Biochemist: The target is a DUF4252 domain-containing protein from unclassified Prevotellaceae.

Target sequence: MKRLVILLAFTACQLFAMAQKELHIGPLFEGKIVPHDQMVETRVRGRSLSKYGLTYFHSLRFEPSGKEEKTLKKLLKEDMAERASQEYKCYIDDEKDLYQVFMQLPAVNGKNRMLCYKQHYDRVLVIYMEGPGASFNTLEKMSNK

Starting minibinder: MREREEENYEEAAAEGKRILEEAGVDGSDVVDVIIYLLGSDDVWDEQAIRLLKALAALLAEDDEDLVIDVRFGNRELEVEVSND

Structure prediction before any mutation:
Amino acid sequence: MKRLVILLAFTACQLFAMAQKELHIGPLFEGKIVPHDQMVETRVRGRSLSKYGLTYFHSLRFEPSGKEEKTLKKLLKEDMAERASQEYKCYIDDEKDLYQVFMQLPAVNGKNRMLCYKQHYDRVLVIYMEGPGASFNTLEKMSNK
Amino acid sequence: MREREEENYEEAAAEGKRILEEAGVDGSDVVDVIIYLLGSDDVWDEQAIRLLKALAALLAEDDEDLVIDVRFGNRELEVEVSND
């Protein structure tokens, strides 16, 4: 089971693997910032995603250490600094201890690609999605409610 | 072949469905349920697995084409529903 899942994920995530190399935060997905064994990782594919205009959905949930958190936010800021202002959105609510970044990645083969980093207190959720309907609106609906 | 495992699975499915109904989430739409579970601060481990297993059982009758792969550290759970 584990060997089969890893093989399928690698094959099905070719476009995601490209996104990982395009981002400063990319090493997170390789377990190089937060070890894989401290994360909950979910991958979804199939026809049912077409309701959201998606072909692939990939998320990571974890509780980073203080050092890991500082590293992640530094890398996120570098990724945002390399993008035009319309290619990302950043929301900070200090009273709710909420920090959110939405980023648009260059489309590949007609598929839009989006990344979300959401931190609420000590809990982080990272979402990558791709598909013809992947957009900020789609991400905002998924990450907020 | 554990009958007790089947009873626990059905119990988890009923509990998961109740939780989703209280939250106003349509349990018949698996993507909405997955997104709810992923965004919820209340679901982090074994309960998520039980709810995903319950969804797989319900969706097997709906002829959906869906693969959900969840990894809790070194433990993996794959839920696949496909029409042959």

Structural biologist: All structures and binding effects here come from computation, not measurement.

Biochemist: The first mutant is L38->V, in the binder's second helix, where leucine grazes target T42, S59, R61 and L125. What's the predicted effect on binding?

Structural biologist: Positive, and strongly so. The binder shifts, and valine rests against target F57 and M142, with a backbone hydrogen bond to R61. The shorter side chain probably lets the helix settle against this hydrophobic surface. This becomes the working design.

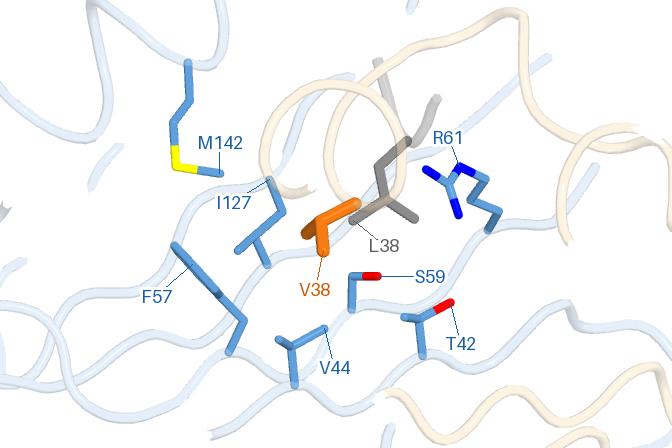
L38->V near target T42, F57, R61 and M142, with the old side chain gray, the new one orange and target residues blue. Throughout, dashed lines are the polar contacts of just the one model drawn; a bond that most other predictions lack is treated as absent in the text.

Biochemist: Next door, binder L37 hydrogen-bonds to target R61 through its backbone. Can you help me understand how L37->V affects predicted recognition?

Structural biologist: Recognition suffers. That bond survives, but binder V38 loses its own to R61, and binder I34 leaves target L49. Valine is a poorer helix former, which may matter here.

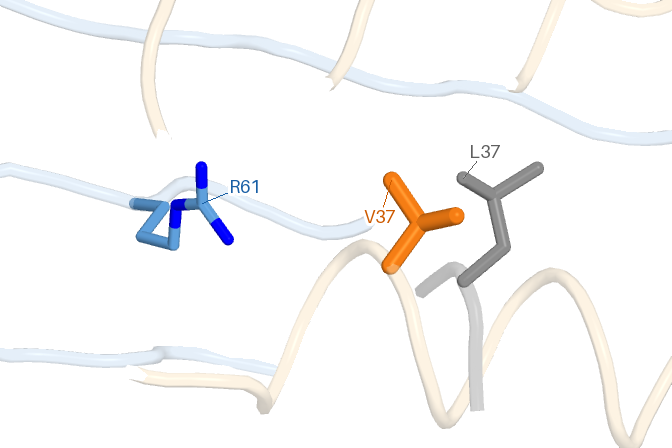
L37->V beside target R61.

Biochemist: Binder N74, in a loop, only brushes target D37. Rate the prediction for N74->D: helps, hurts, or neutral?

Structural biologist: Hurts. The contact stays marginal, while the binder shifts and its I34 leaves target L49 and F57. Bringing two negative charges together may be the cause.

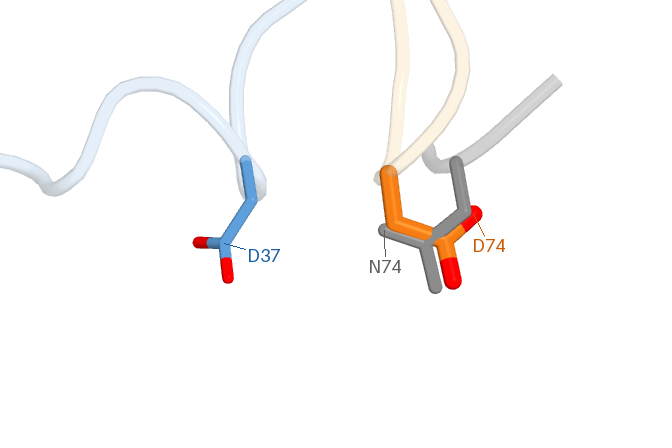
N74->D beside target D37.

Biochemist: Binder V38 lies against target F57 and M142. What's the expected effect of V38->W?

Structural biologist: Very negative. No reliable binding arrangement emerges. The indole is probably too bulky for a spot where even leucine fares worse than valine.

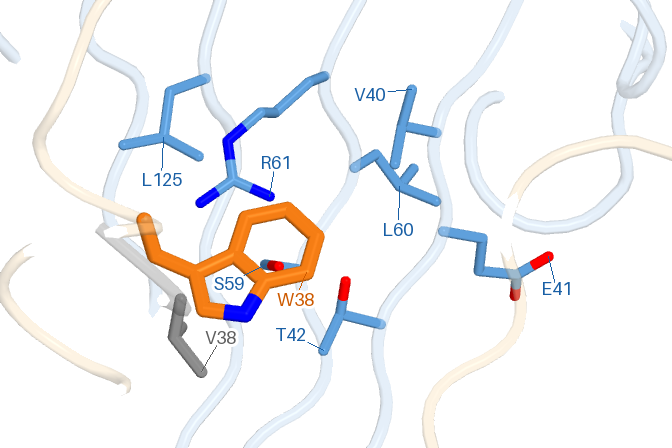
V38->W, laid onto the earlier pose, near target V40, T42, S59 and L125.

Biochemist: Binder E64, in the first strand, has only slight contact with target R47. How does E64->N affect modelled recognition?

Structural biologist: Recognition improves. Asparagine hydrogen-bonds to target S48, and in the shifted complex binder V31 reaches target M142 while binder D32 pairs with K145. A short, neutral amide seems to suit this spot. The working design gains N64.

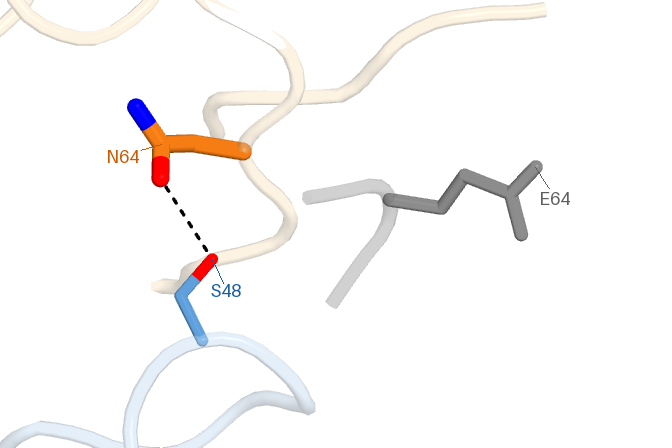
E64->N beside target S48, with the old binder laid onto the new pose.

Biochemist: Binder V30, in the second helix, touches target S48, and loop residue D41 forms a salt bridge with target R123. Is V30->I/D41->E predicted to help, hurt, or be neutral?

Structural biologist: It hurts. Isoleucine adds contact with target Y52 and glutamate keeps the bridge, but binder V38 loses target L125. The longer side chains may displace the helix, though neither can be singled out.

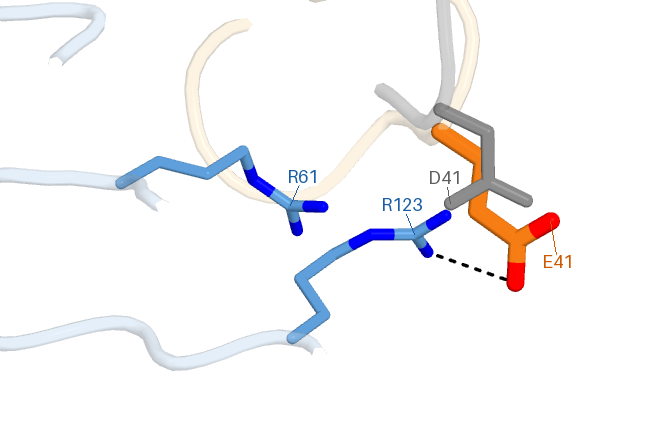
D41->E near target R61 and R123.

Biochemist: Binder E6, in the first helix, touches target R3 and V5. Binder R71, in the first strand, contacts target H36 and forms a salt bridge with target E41. What's the predicted effect of E6->Q/R71->W?

Structural biologist: Strongly negative. Glutamine finds no lasting partner. Tryptophan keeps a backbone bond to target E41 and leans on R43, but the binder shifts. Both edits remove a salt bridge, so either could contribute.

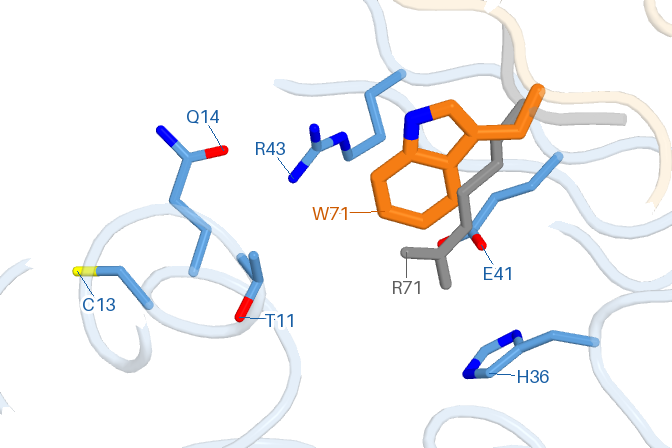
R71->W near target H36, E41 and R43.

Biochemist: Binder V38 now sits against target T42, F57 and L125, and first-strand L66 against target S48 and L49. What does V38->W/L66->F do to expected recognition?

Structural biologist: Recognition suffers badly, with no trustworthy complex predicted. Tryptophan did that alone earlier, so we learn little about phenylalanine.

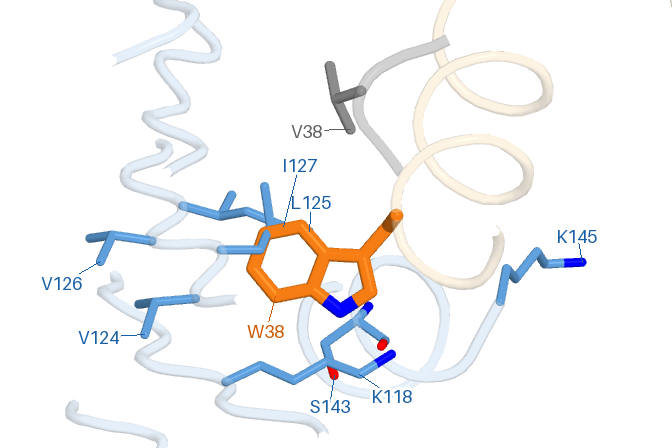
V38->W, laid onto the earlier pose, near target V124, L125 and I127.

Biochemist: Binder N74 now skims target A9, F10 and T11, while second-strand E80 pairs its backbone with target V5. Rate the prediction for N74->Y/E80->D.

Structural biologist: It hurts considerably. Tyrosine only grazes target D37, aspartate has no stable partner, and the binder shifts. Aspartate's poor fit in strands might contribute, but the edits aren't separated.

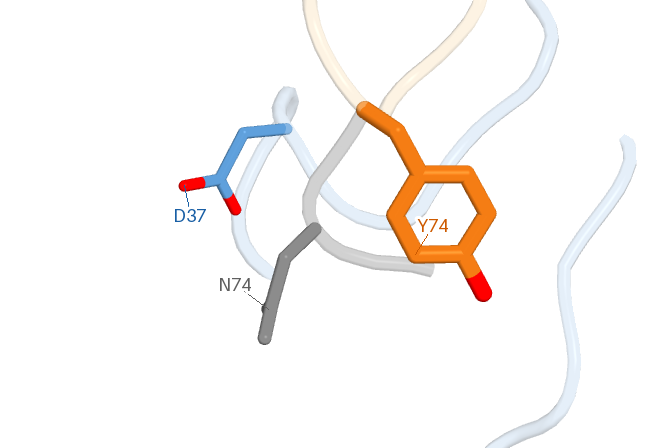
N74->Y near target D37, with the old binder laid onto the new pose.

Biochemist: In the binder's first helix, E5 makes a backbone bond with target I6, and E7 has no consistent contact. What's the computed effect of E5->I/E7->M?

Structural biologist: Very negative. Neither new residue holds onto the target, and binder N64 loses its bond to target S48. The local contacts don't explain so large a drop.

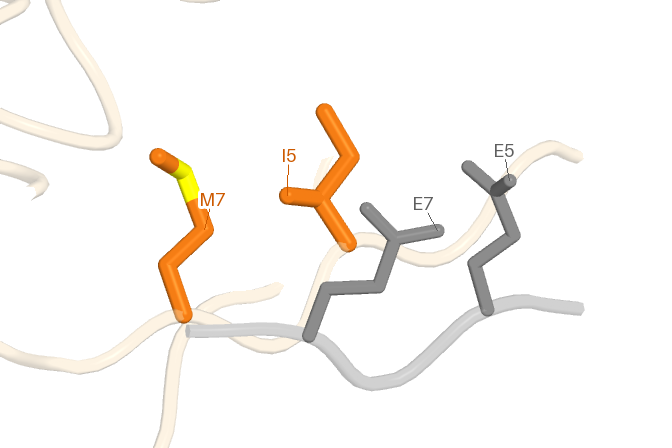
E5->I/E7->M, with the old binder laid onto the new pose and no target residue close enough to draw.

Biochemist: Binder V31, in the second helix, touches target Y52 and M142. First-strand D69 binds target R43 through its backbone and a salt bridge. How does V31->L/D69->S affect predicted recognition?

Structural biologist: Recognition improves. Leucine keeps both contacts and adds a backbone bond to Y52. Serine retains the strand pairing without the bridge. Leucine may fit the helix and hydrophobic patch better, but the credit belongs to the pair, and both enter the working design.

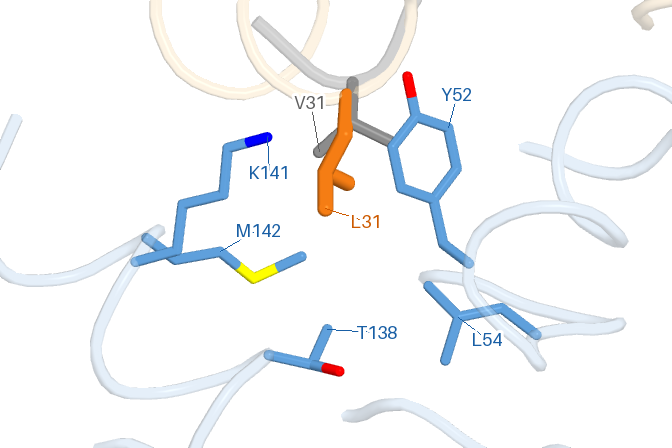
V31->L near target Y52, L54 and M142.

Biochemist: Binder D41 pairs with target R123, and first-strand I68 rests on target V44. By prediction, does D41->E/I68->M help, hurt, or stay neutral?

Structural biologist: Neutral. Glutamate keeps the bridge and adds hydrogen bonds to target R61 and H120, while methionine still covers V44. Two salt bridges disappear elsewhere, perhaps offsetting the gains. The working design stays as it is.

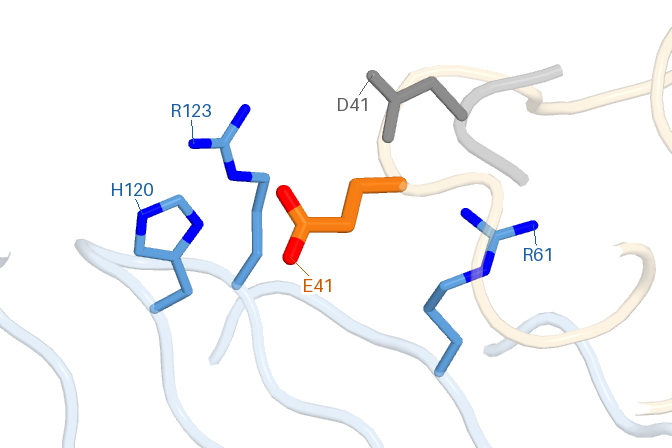
D41->E near target R61, H120 and R123, with the old binder laid onto the new pose.

Biochemist: Binder V30 lies against target S48 and Y52, and binder I68 against V44. What's the expected effect of V30->I/I68->M?

Structural biologist: Negative. Methionine keeps V44, but isoleucine retains only a backbone bond to Y52, and binder N64 loses target S48. Both mutants containing I30 do worse, while their other edits are neutral together. That casts suspicion on isoleucine without isolating it.

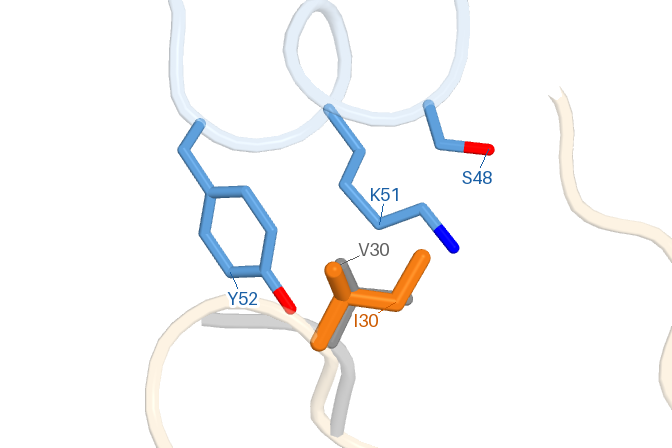
V30->I near target S48, K51 and Y52, with the old binder laid onto the new pose.

Biochemist: In this background, binder L37 just brushes target T42. How does L37->V affect modelled recognition here?

Structural biologist: Recognition suffers again. Valine scarcely reaches target R61, and binder D29 and D32 lose their salt bridges to target K141. With so little direct contact, leucine may matter mainly by supporting its helix.

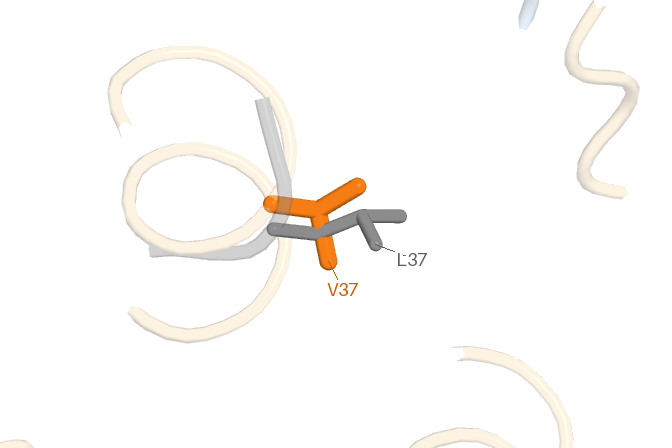
L37->V, with the old binder laid onto the new pose and no target residue close enough to draw.

Biochemist: Binder V67, in the first strand, pairs its backbone with target R45. Rate the prediction for V67->T.

Structural biologist: Neutral. The pairing persists, probably because threonine is similarly branched and comfortable in a strand. The working design keeps valine.

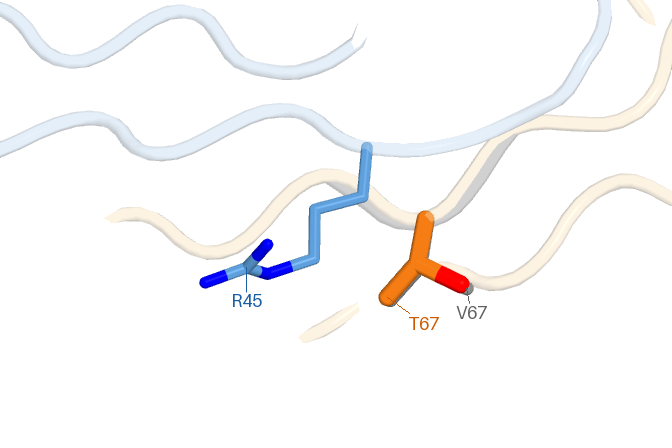
V67->T beside target R45, with the old binder laid onto the new pose.

Biochemist: Binder D41 bridges to target R123, while L59, in the third helix, has no regular target contact. What's the predicted effect of D41->E/L59->S?

Structural biologist: Strongly negative. Serine hydrogen-bonds to target S48, but glutamate only skims R61 and R123, and the bridges to target K141 vanish. Glutamate was tolerated in another pairing, so losing leucine may unsettle the binder's core, though that edit isn't tested alone.

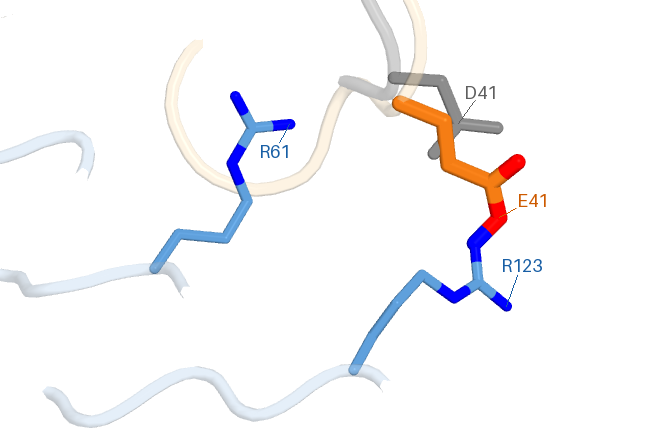
D41->E near target R61 and R123.

Biochemist: Binder V38 nestles among target T42, F57, S59 and L125. Binder R71 touches target H36 and pairs its backbone with target E41. What does V38->L/R71->M do to expected recognition?

Structural biologist: Recognition suffers greatly. Leucine keeps L125 and reaches target V40 and R61, but loses the other three. Methionine keeps only the backbone pairing. This fits the earlier preference for valine, although removing arginine may also cost something.

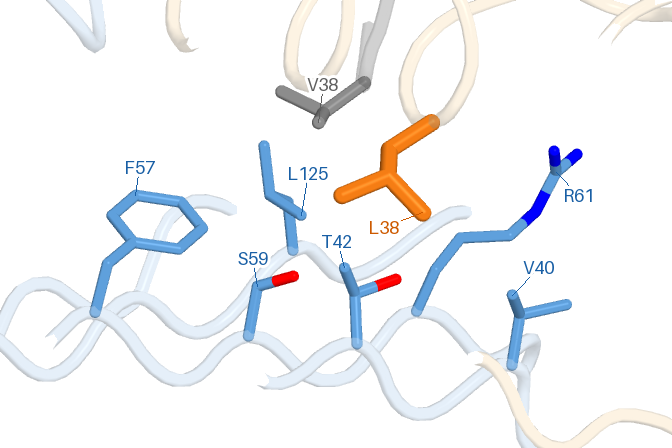
V38->L near target V40, T42, F57, S59 and L125.

Biochemist: Binder L31 contacts target Y52 and M142. Is L31->F predicted to help, hurt, or be neutral?

Structural biologist: Neutral. The ring also reaches target L54, F57 and M129, but binder D32 loses its bridge to target K141. The patch seems to accommodate extra bulk without rewarding it, so leucine stays.

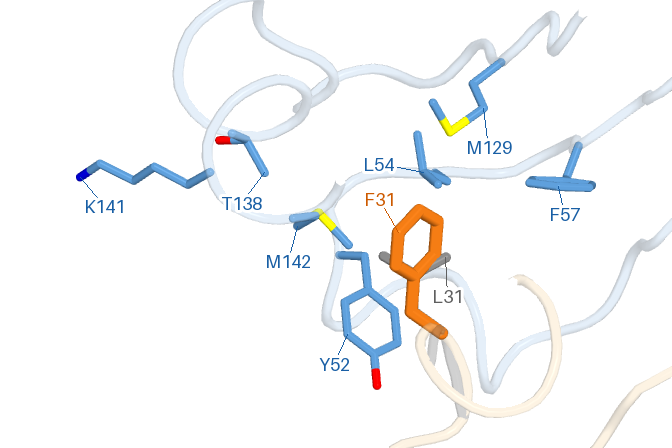
L31->F among target Y52, L54, F57, M129 and M142.

Biochemist: Which design comes out best overall?

Structural biologist: The one carrying V31->L/L38->V/E64->N/D69->S. It is predicted to bind far better than the start, with a confidently modelled interface.

Final sequence: MREREEENYEEAAAEGKRILEEAGVDGSDVLDVIIYLVGSDDVWDEQAIRLLKALAALLAEDDNDLVISVRFGNRELEVEVSND

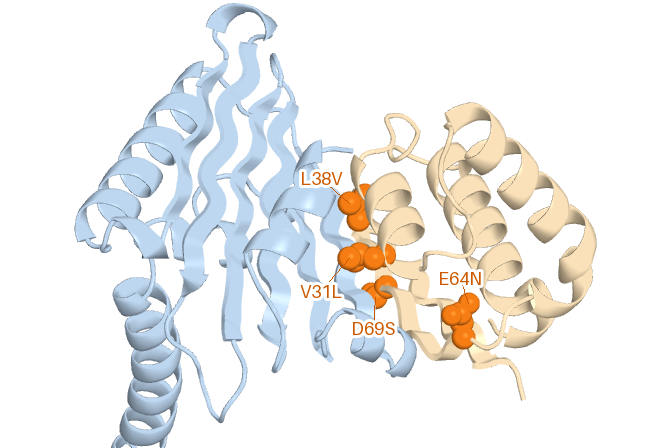
The final complex, with the target pale blue, the binder pale orange and side chains that differ from the start as orange spheres.

Biochemist: So what does this target want from a binder?

Structural biologist: The predictions favor a strand and a helix working together. Binder positions 65, 67, 69 and 71 pair their backbones along target E41 to S48, while hydrophobic L66, I68 and V70 cover target L49, V44 and T42. On the helix, they favor a small valine at 38, leucine or phenylalanine at 31, and I34 and I35 against the surface around target F57 and M142.

Around that core, the favored design has a neutral amide at 64 for target S48, acids at 29, 32 and 41 for target K141 and R123, and arginine at 71 beside target H36. Position 69 can do without its charge, at least alongside L31.

The predictions argue against bulk at 38, valine at 37, aspartate at 74 and, less certainly, isoleucine at 30 or serine at 59. Extra contacts alone don't ensure better predicted binding, since gains at one position often come with losses elsewhere.